# Mutating a nanobody against archaeal ribosomal protein L18e

The target is L18e, a protein of the archaeal 50S ribosomal subunit.

Target sequence: MKPTGPSNESTRRLAVGLEKYGKKNNAGIFVDLSRRLNKPRRNRAKVNLFKLSLLGKKFGEKKLVVPGKVLGTGKLSAALDVYALEFSESAKSKIIEIKGKAKSLKELLDGKVNAKDLVIVV

The binder is a 122-residue nanobody, numbered sequentially along its chain rather than by an antibody scheme.

Starting sequence: QVQLVESGGGSAQPGGSLRLSCAVSGSISSIDEMGWFRQAPGKQRELVARITVGSGSTNYADSVKGRFTISRDNGWNTVYLQSNSLKPEDSAVYYCNVDRFDRSRRILYDYWGQGTQVTVSS

Predicted complex (target, then binder):
């Protein structure tokens, strides 16, 4: 039996990186992301495309961040820039099909995205 | 914990009416949006009606305009869906949804009920 495995270890490393970055830059949203990644997998966020489509309209040019999984149920009416821990295959395909961006939380950290541009969805 | 409890579902004949209710309880400081979604077997979940708590602004799916009315109770965190002139295609599980946006932390909290069945005989 494999303990929580490389995905859990890489998730832990990501959480540490987000926390350090958030504290160094006084960007509490990254600390909030870190805390949510430390939850057991079953307790992490799961968000469908139909909800993200509504929120994209509501928040305009903000980048939506899901500290969990994006699921493929629903249609997108406009391109979205979404960061998540993981995407279902159908969610990723639908986002790319409409010229959106489906990015990892590591890409979020590495790209040093401005905290003011982010909205966490849980 | 936040709990959404739907009621008012059941069976109706074509042309009939049902009033759905959703009571929101638990540790929630405010609500920004309340609404109803539905999902029929083999179909994707779709928006039925949504109300913005602050402004009272409403939004309806085209398929229910003129037949369904969303409303809410002042001070009791309850949202209603008055469903008139029911058709067999309105048969679905109806889900209550509320969300709250924490502006200071930029976190959107998304809450769902477990659903209530509406069946309109053919």
């Amino acid at each position: 039996m494999k303990p929580t495995g490389p995905s859990n270890e890489s998730t832990r490393r990501l959480a540490v990186g987000l926390e350090k970055y958030g504290k160094k830059n006084n960007a509490g949203i990254f600390v909030d992301l870190s805390r949510r990644l430390n939850k057991p997998r079953r307790n992490r966020a799961k968000v469908n495309l139909f909800k993200l489509s509504l929120l994209g309209k509501k928040f305009g040019e903000k980048k939506l961040v899901v500290p969990g999984k994006v699921l493929g149920t629903g249609k997108l009416s406009a391109a979205l820039d979404v960061y998540a821990l993981e995407f279902s295959e159908s969610a990723k395909s639908k986002i790319i099909e409409i010229k959106g961006k489906a990015k990892s939380l590591k890409e979020l950290l590495d790209g040093k995205v401005n905290a003011k541009d982010l909205v966490i969805v849980v | 914990q936040v709990q959404l409890v739907e009621s008012g579902g059941g069976s109706a004949q074509p042309g009939g009416s049902l009033r759905l209710s959703c009571a929101v309880s638990g540790s929630i400081s405010s609500i920004d949006e309340m609404g109803w979604f539905r999902q029929a077997p083999g179909k994707q979940r779709e928006l039925v009606a949504r109300i913005t708590v602050g402004s009272g602004s409403t939004n309806y799916a085209d398929s229910v305009k003129g037949r369904f009315t969303i409303s809410r109770d002042n001070g009791w965190n309850t949202v209603y869906l008055q469903s008139n002139s029911l058709k067999p295609e309105d048969s679905a599980v109806y889900y209550c949804n509320v969300d709250r946006f924490d502006r200071s932390r930029r976190i959107l909290y998304d809450y769902w009920g477990q659903g209530t069945q509406v069946t309109v005989s053919s």

The target site combines helical residues, including Asp32, Arg36, Lys51, Leu55, Lys58 and Phe59, with a strand running from Leu118 toward the terminal Val122. The nanobody's CDR3 lies along this strand, paired with it through backbone hydrogen bonds. All structures and binding effects here are computational predictions, not measurements.

## Round 1: F101L and R106I

In the starting design, CDR3 Phe101 packs against target Phe59 and Val119, while Arg106 touches Lys116 and hydrogen-bonds to the backbone of Ala115, Leu118 and Ile120. F101L with R106I is expected to lower affinity sharply. No reliable complex emerges, possibly because isoleucine lacks arginine's side-chain hydrogen-bond donors, although the smaller Leu101 may contribute.

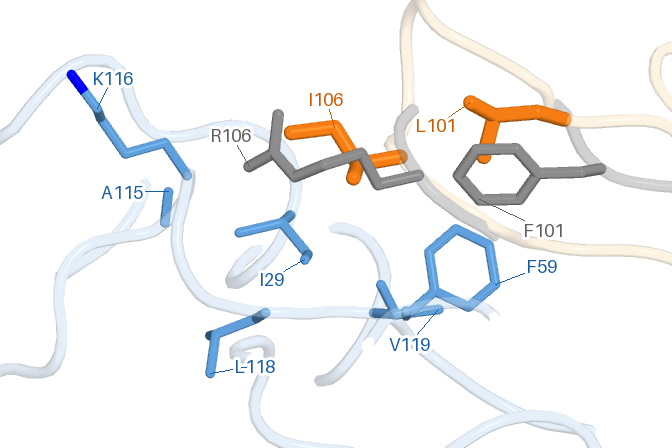
R106I and F101L near target Phe59, Ala115 and Leu118, with old side chains gray, new ones orange and target residues blue. Only one of the repeated predictions is pictured each time, with dashes for its possible hydrogen bonds; the discussion ignores those that don't recur across predictions.

## Round 2: R105T, R106G and L108I

Binder Arg105 forms a salt bridge with target Asp32, Arg106 binds the target backbone, and Leu108 rests on Leu55 and Phe59. The combined change greatly hurts predicted binding. The pose becomes uncertain; lost arginine contacts and glycine's flexibility are both plausible causes.

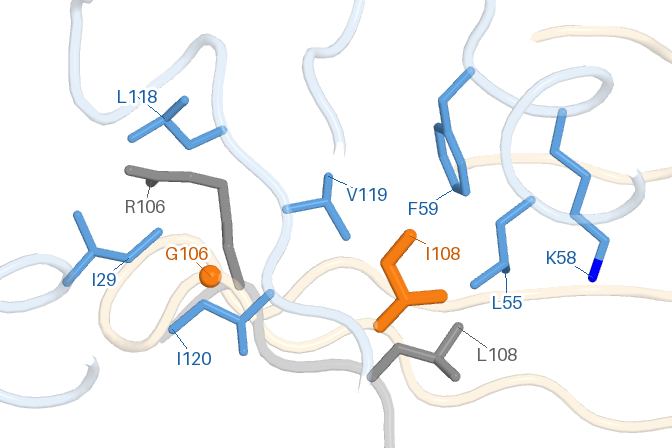
L108I and R106G near target Leu55, Phe59 and Leu118.

## Round 3: D32E, I107V and D110L

The binder's own Asp32, in CDR1, makes no steady contact. Its Ile107 touches target Asp32 and Ile120, and Asp110 forms a salt bridge with Lys51. The computed effect on binding is positive, and this variant becomes the working design.

Binder Glu32 and its neighbor Glu33 now pair with target Lys58, while Val107 retains Ile120. Leu110 gives up the salt bridge but packs against Val47, Lys51, Leu55 and Val121. Glutamate's reach and leucine's coverage of a nonpolar patch may both help.

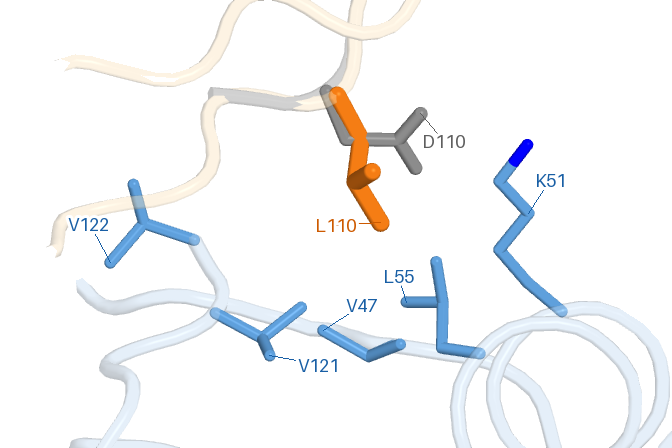
D110L among target Val47, Lys51, Leu55 and Val121.

## Round 4: D99E, V107I and L110D

Binder Asp99 pairs with target Lys51, Val107 touches Ile120, and Leu110 covers the nonpolar patch. Incorporating these mutations is predicted to reduce affinity greatly, and no dependable pose remains. Ile107 and Asp110 were both accommodated in the starting design, so the longer Glu99 may fit poorly alongside them.

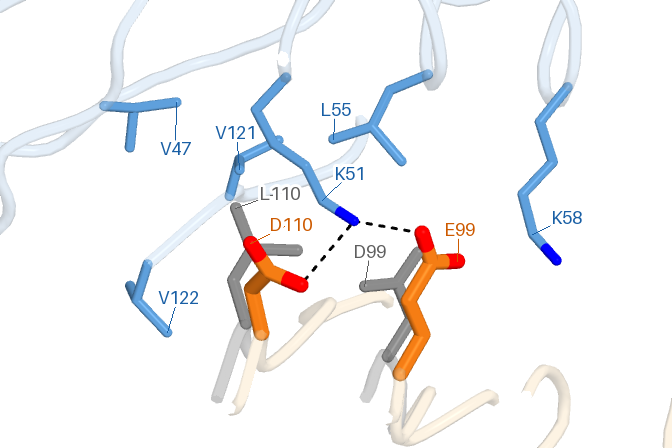
L110D and D99E near target Lys51, Leu55 and Lys58.

## Round 5: R50H, R105G and L110R

Binder Arg50, in CDR2, touches target Leu54, Arg105 pairs with Asp32, and Leu110 lies against Lys51 and Leu55. Binding is evaluated computationally for this trio, which hurts it severely. The model cannot place the binder confidently. Arginine at 110 would bring positive charge beside target Lys51, one of several possible liabilities.

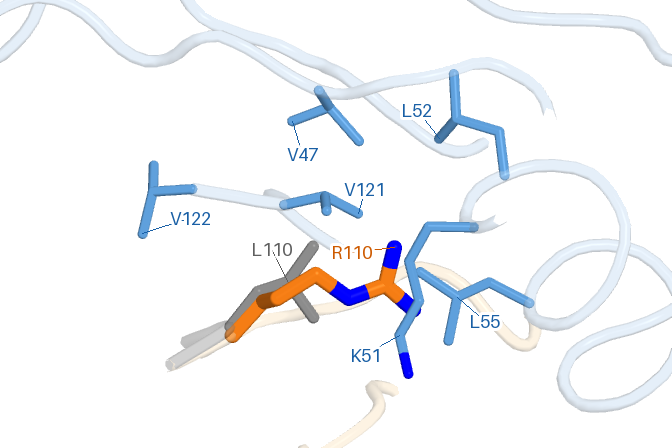
L110R, laid onto the working design's pose, near target Val47, Lys51 and Leu55.

## Round 6: L108A and Y109T

Binder Leu108 packs against target Leu55 and Phe59, and Tyr109 hydrogen-bonds to Arg36 and touches Val122. Modelling the pair suggests better binding, and both mutations join the working design.

Ala108 keeps leucine's packing partners and its backbone bonds to target Ile120 and Val122. Thr109 exchanges Arg36 for hydrogen bonds to Lys51 and the Val122 backbone. Binder Asp99 now pairs with Lys58 and Leu110 gains Leu54, while Glu33, Gln44 and Asn97 lose polar contacts. Smaller side chains may let CDR3 settle more closely against the strand.

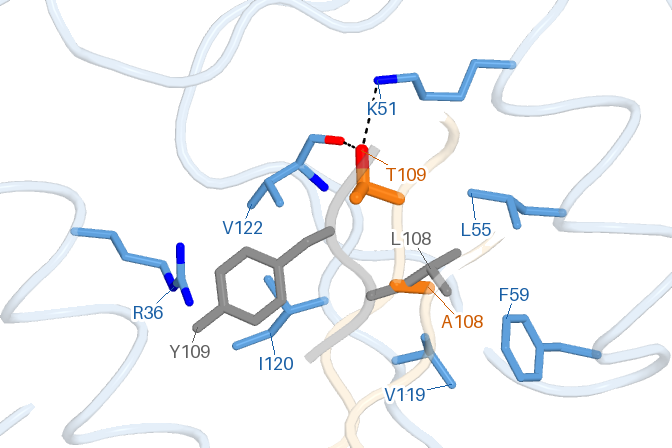
L108A and Y109T near target Arg36, Lys51, Phe59 and Val122.

## Round 7: V107W and L110Y

Binder Val107 contacts target Ile120 and Val122, and Leu110 contacts Lys51, Leu54 and Leu55. The two aromatic replacements are expected to lower affinity substantially. No convincing pose is found, perhaps because the rings crowd the paired strands.

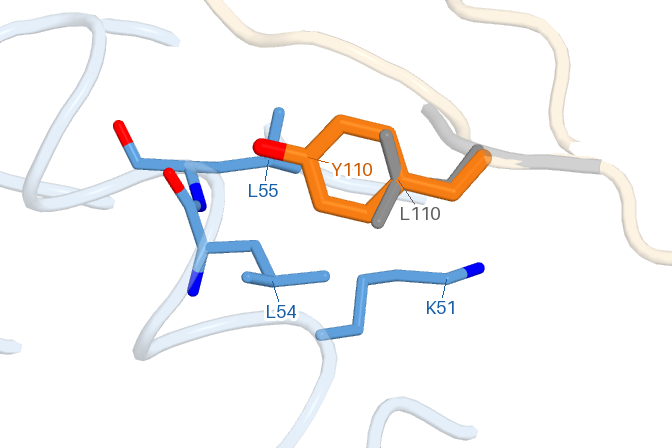
L110Y, laid onto the working design's pose, beside target Lys51, Leu54 and Leu55.

## Round 8: R105V and A108V

Binder Arg105 pairs with target Asp32, and Ala108 faces Leu55 and Phe59. This change badly hurts predicted binding. Val105 touches Asp32 without a salt bridge. Val108 adds contact with Val119, but binder Thr109 loses its hydrogen bonds and Leu110 loses Leu54, suggesting that extra bulk displaces the loop.

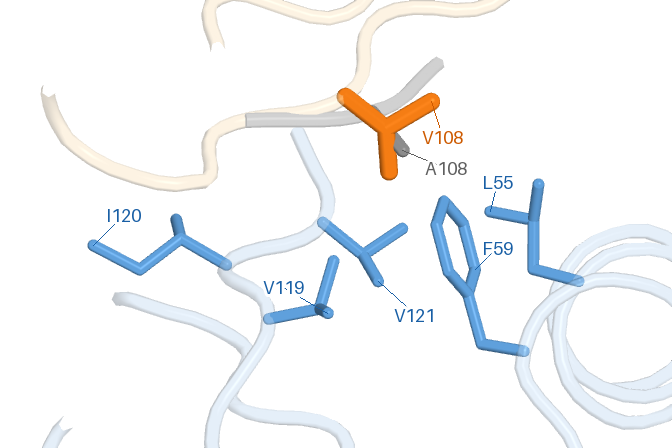
A108V among target Leu55, Phe59 and Val119.

## Round 9: E32D, A108L and T109Y

These mutations restore starting residues where binder Glu32 pairs with target Lys58, Ala108 faces Leu55 and Phe59, and Thr109 bonds to Lys51 and Val122. The computed effect is strongly negative.

Binder Asp32 hardly reaches Lys58, Tyr109 returns to Arg36, and both Leu110 and Trp112 lose Leu54. Binder Asn97 and Asp99 regain Lys51, apparently without compensating. Val107 and Leu110 alone thus seem insufficient to sustain the earlier gains.

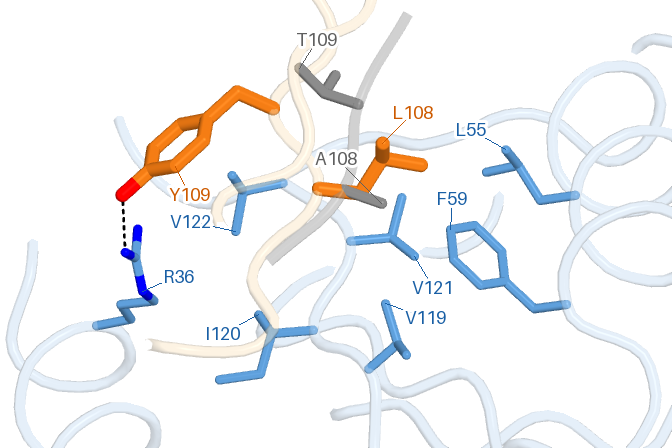
A108L and T109Y near target Arg36, Leu55, Phe59 and Val122.

## Round 10: R105L, R106H and L110N

Binder Arg105 pairs with target Asp32, Arg106 touches Ile29 and bonds to the Ala115 and Leu118 backbone, and Leu110 packs on the Lys51 helix. Incorporating all three mutations is predicted to reduce affinity steeply. The complex is no longer well defined, plausibly because polar anchors and nonpolar packing are removed together.

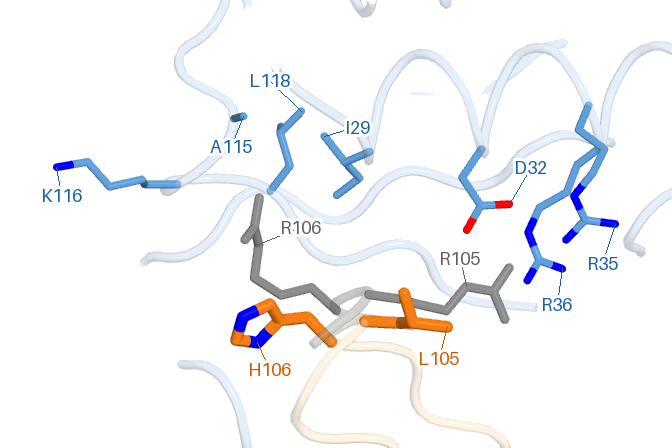
R106H and R105L, laid onto the working design's pose, near target Ile29, Asp32 and Leu118.

## Round 11: R105M and T109A

Binder Arg105 and Thr109 make polar contacts with target Asp32 and with Lys51 and Val122, respectively. In the computed evaluation, this pair hurts binding considerably. Met105 merely rests against Asp32, and Ala109 only grazes Val122. The missing charge and hydroxyl probably both matter.

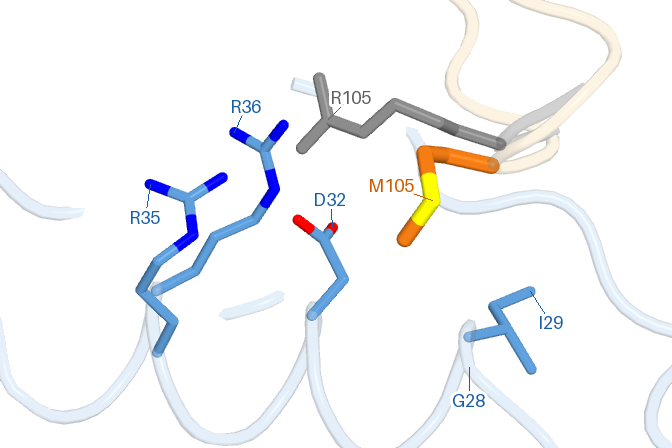
R105M near target Asp32, Arg35 and Arg36.

## Round 12: R105N and L110K

Binder Arg105 bridges to target Asp32 but also sits near the like-charged Arg35 and Arg36; Leu110 touches Lys51, Leu54 and Leu55. Modelling suggests poorer binding. Asn105 contacts Asp32 without a salt bridge. Lys110 retains leucine's partners, presumably through its aliphatic stem, which may limit the loss despite its charge.

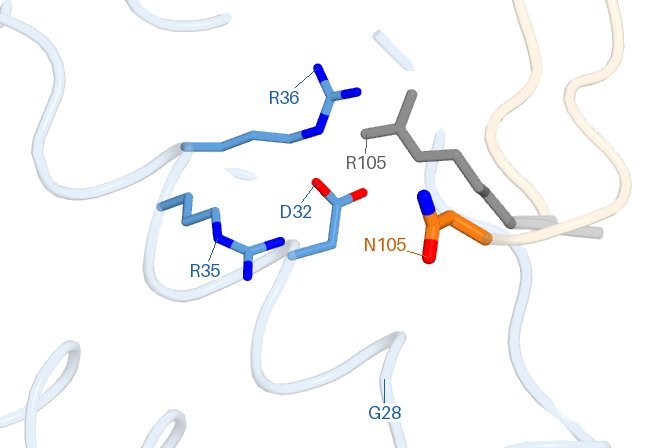
R105N near target Asp32, Arg35 and Arg36.

## Round 13: E32D, D99E and A108V

Binder Glu32 and Asp99 both pair with target Lys58, and Ala108 faces Leu55 and Phe59. These mutations are expected to lower affinity markedly. Glu99 keeps its salt bridge, but the shorter binder Asp32 scarcely meets Lys58. As in round 8, Val108 coincides with the loss of Thr109's hydrogen bonds, again suggesting crowding.

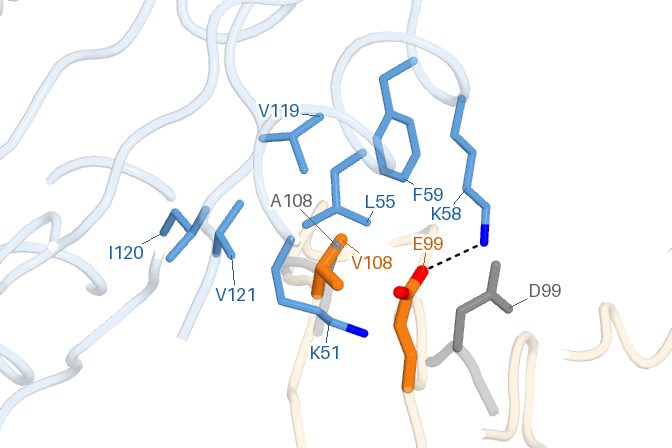
A108V and D99E near target Leu55, Lys58 and Phe59.

## Round 14: V107K, T109I and L110P

Binder Val107 and Thr109 lie along the end of the target strand, and Leu110 meets the Lys51 helix. The triple change severely hurts predicted binding and yields no trustworthy pose. Isoleucine lacks threonine's hydroxyl, and proline may distort the CDR3 strand.

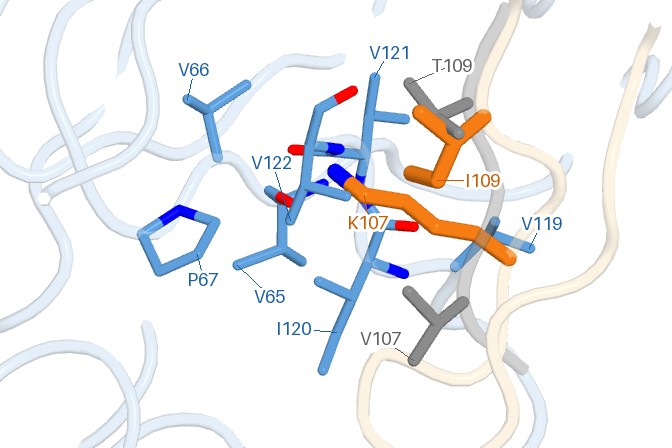
V107K and T109I, laid onto the working design's pose, near target Pro67, Ile120 and Val122.

## Round 15: T109N and L110F

Binder Thr109 hydrogen-bonds to target Lys51 and the Val122 backbone, while Leu110 touches Lys51, Leu54 and Leu55. The predicted effect is strongly negative. Asn109 bonds only to Lys51, Phe110 loses Leu55, and binder Trp112 loses Leu54. Shape seems to matter here as well as polarity.

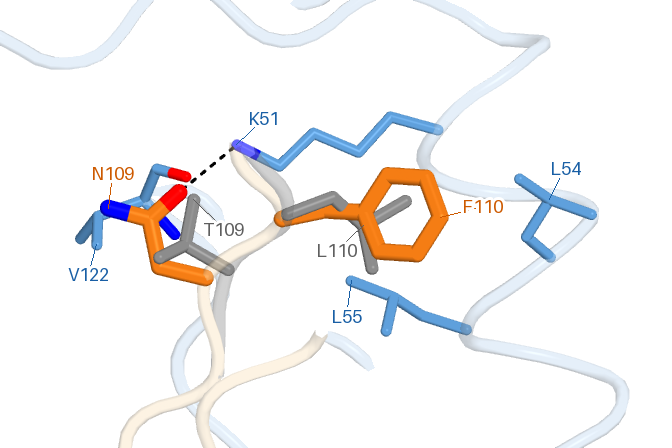
L110F and T109N near target Lys51, Leu54, Leu55 and Val122.

## Round 16: F101Q, R105K and T109W

Binder Phe101 touches target Phe59, Arg105 pairs with Asp32, and Thr109 bonds to Lys51 and Val122. Incorporating this set is expected to reduce affinity greatly, and the binder's placement becomes unreliable. Lysine preserves the charge, so lost aromatic packing or tryptophan's bulk may be more responsible.

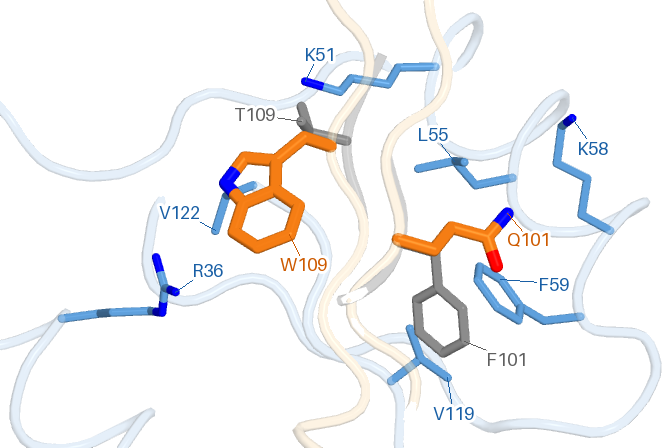
T109W and F101Q near target Lys51, Phe59 and Val122.

## Round 17: E32H, R106F and A108I

Binder Glu32 pairs with target Lys58, Arg106 bonds to the Ala115 and Leu118 backbone, and Ala108 faces Leu55 and Phe59. When evaluated computationally, these mutations hurt binding heavily. No pose is well supported, so lost polar contacts cannot be separated from possible crowding at 108.

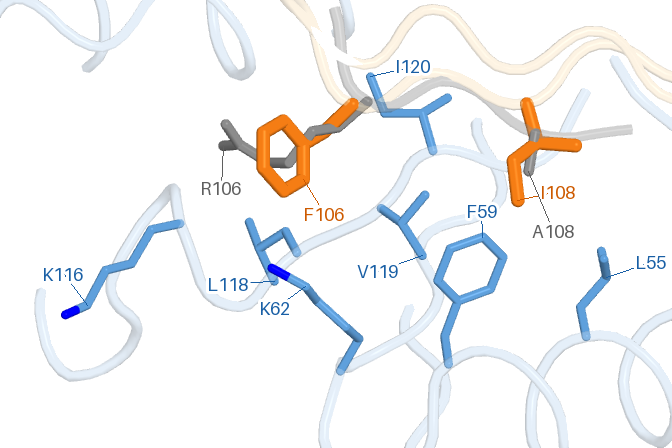
A108I and R106F near target Leu55, Phe59 and Leu118.

## The final design

The best design overall comes from round 6. It carries D32E, I107V, L108A, Y109T and D110L, has a confidently modelled interface, and is predicted to bind better than the start.

Final sequence: QVQLVESGGGSAQPGGSLRLSCAVSGSISSIEEMGWFRQAPGKQRELVARITVGSGSTNYADSVKGRFTISRDNGWNTVYLQSNSLKPEDSAVYYCNVDRFDRSRRVATLYWGQGTQVTVSS

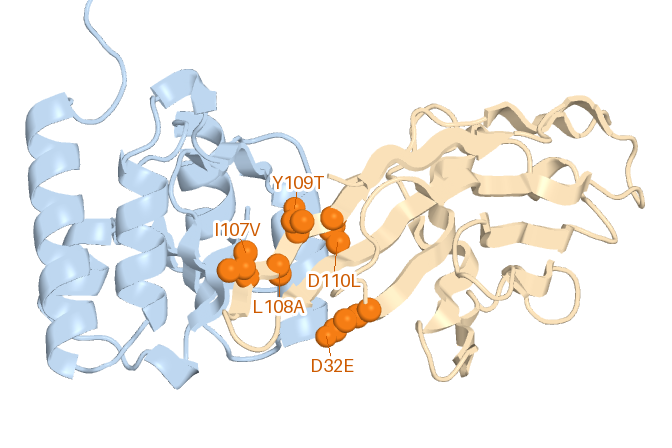
The final complex, with the target pale blue, the binder pale orange and the mutated side chains as orange spheres.

## What the target wants

The predictions favor a CDR3 that pairs with the backbone of target Ile120 and Val122, using compact side chains: valine at binder position 107, alanine at 108 and threonine at 109, whose hydroxyl suits the polar contacts near Lys51 and Val122. Leucine at 110 and Phe101 cover the nonpolar surface around target Leu54, Leu55 and Phe59, supported by framework Phe37 and Trp112.

Around this core, they favor binder Glu32 and Asp99 facing target Lys58, Arg105 facing target Asp32, and Arg106 reaching the Ala115 and Leu118 backbone. Every variant replacing either arginine fares worse, and none lacking Arg106 gives a confident pose.

The models argue against removing those arginines, enlarging positions 107 to 109, or placing charged, polar, aromatic or proline residues at 110. Because every round combines mutations, these single-position preferences remain inferences.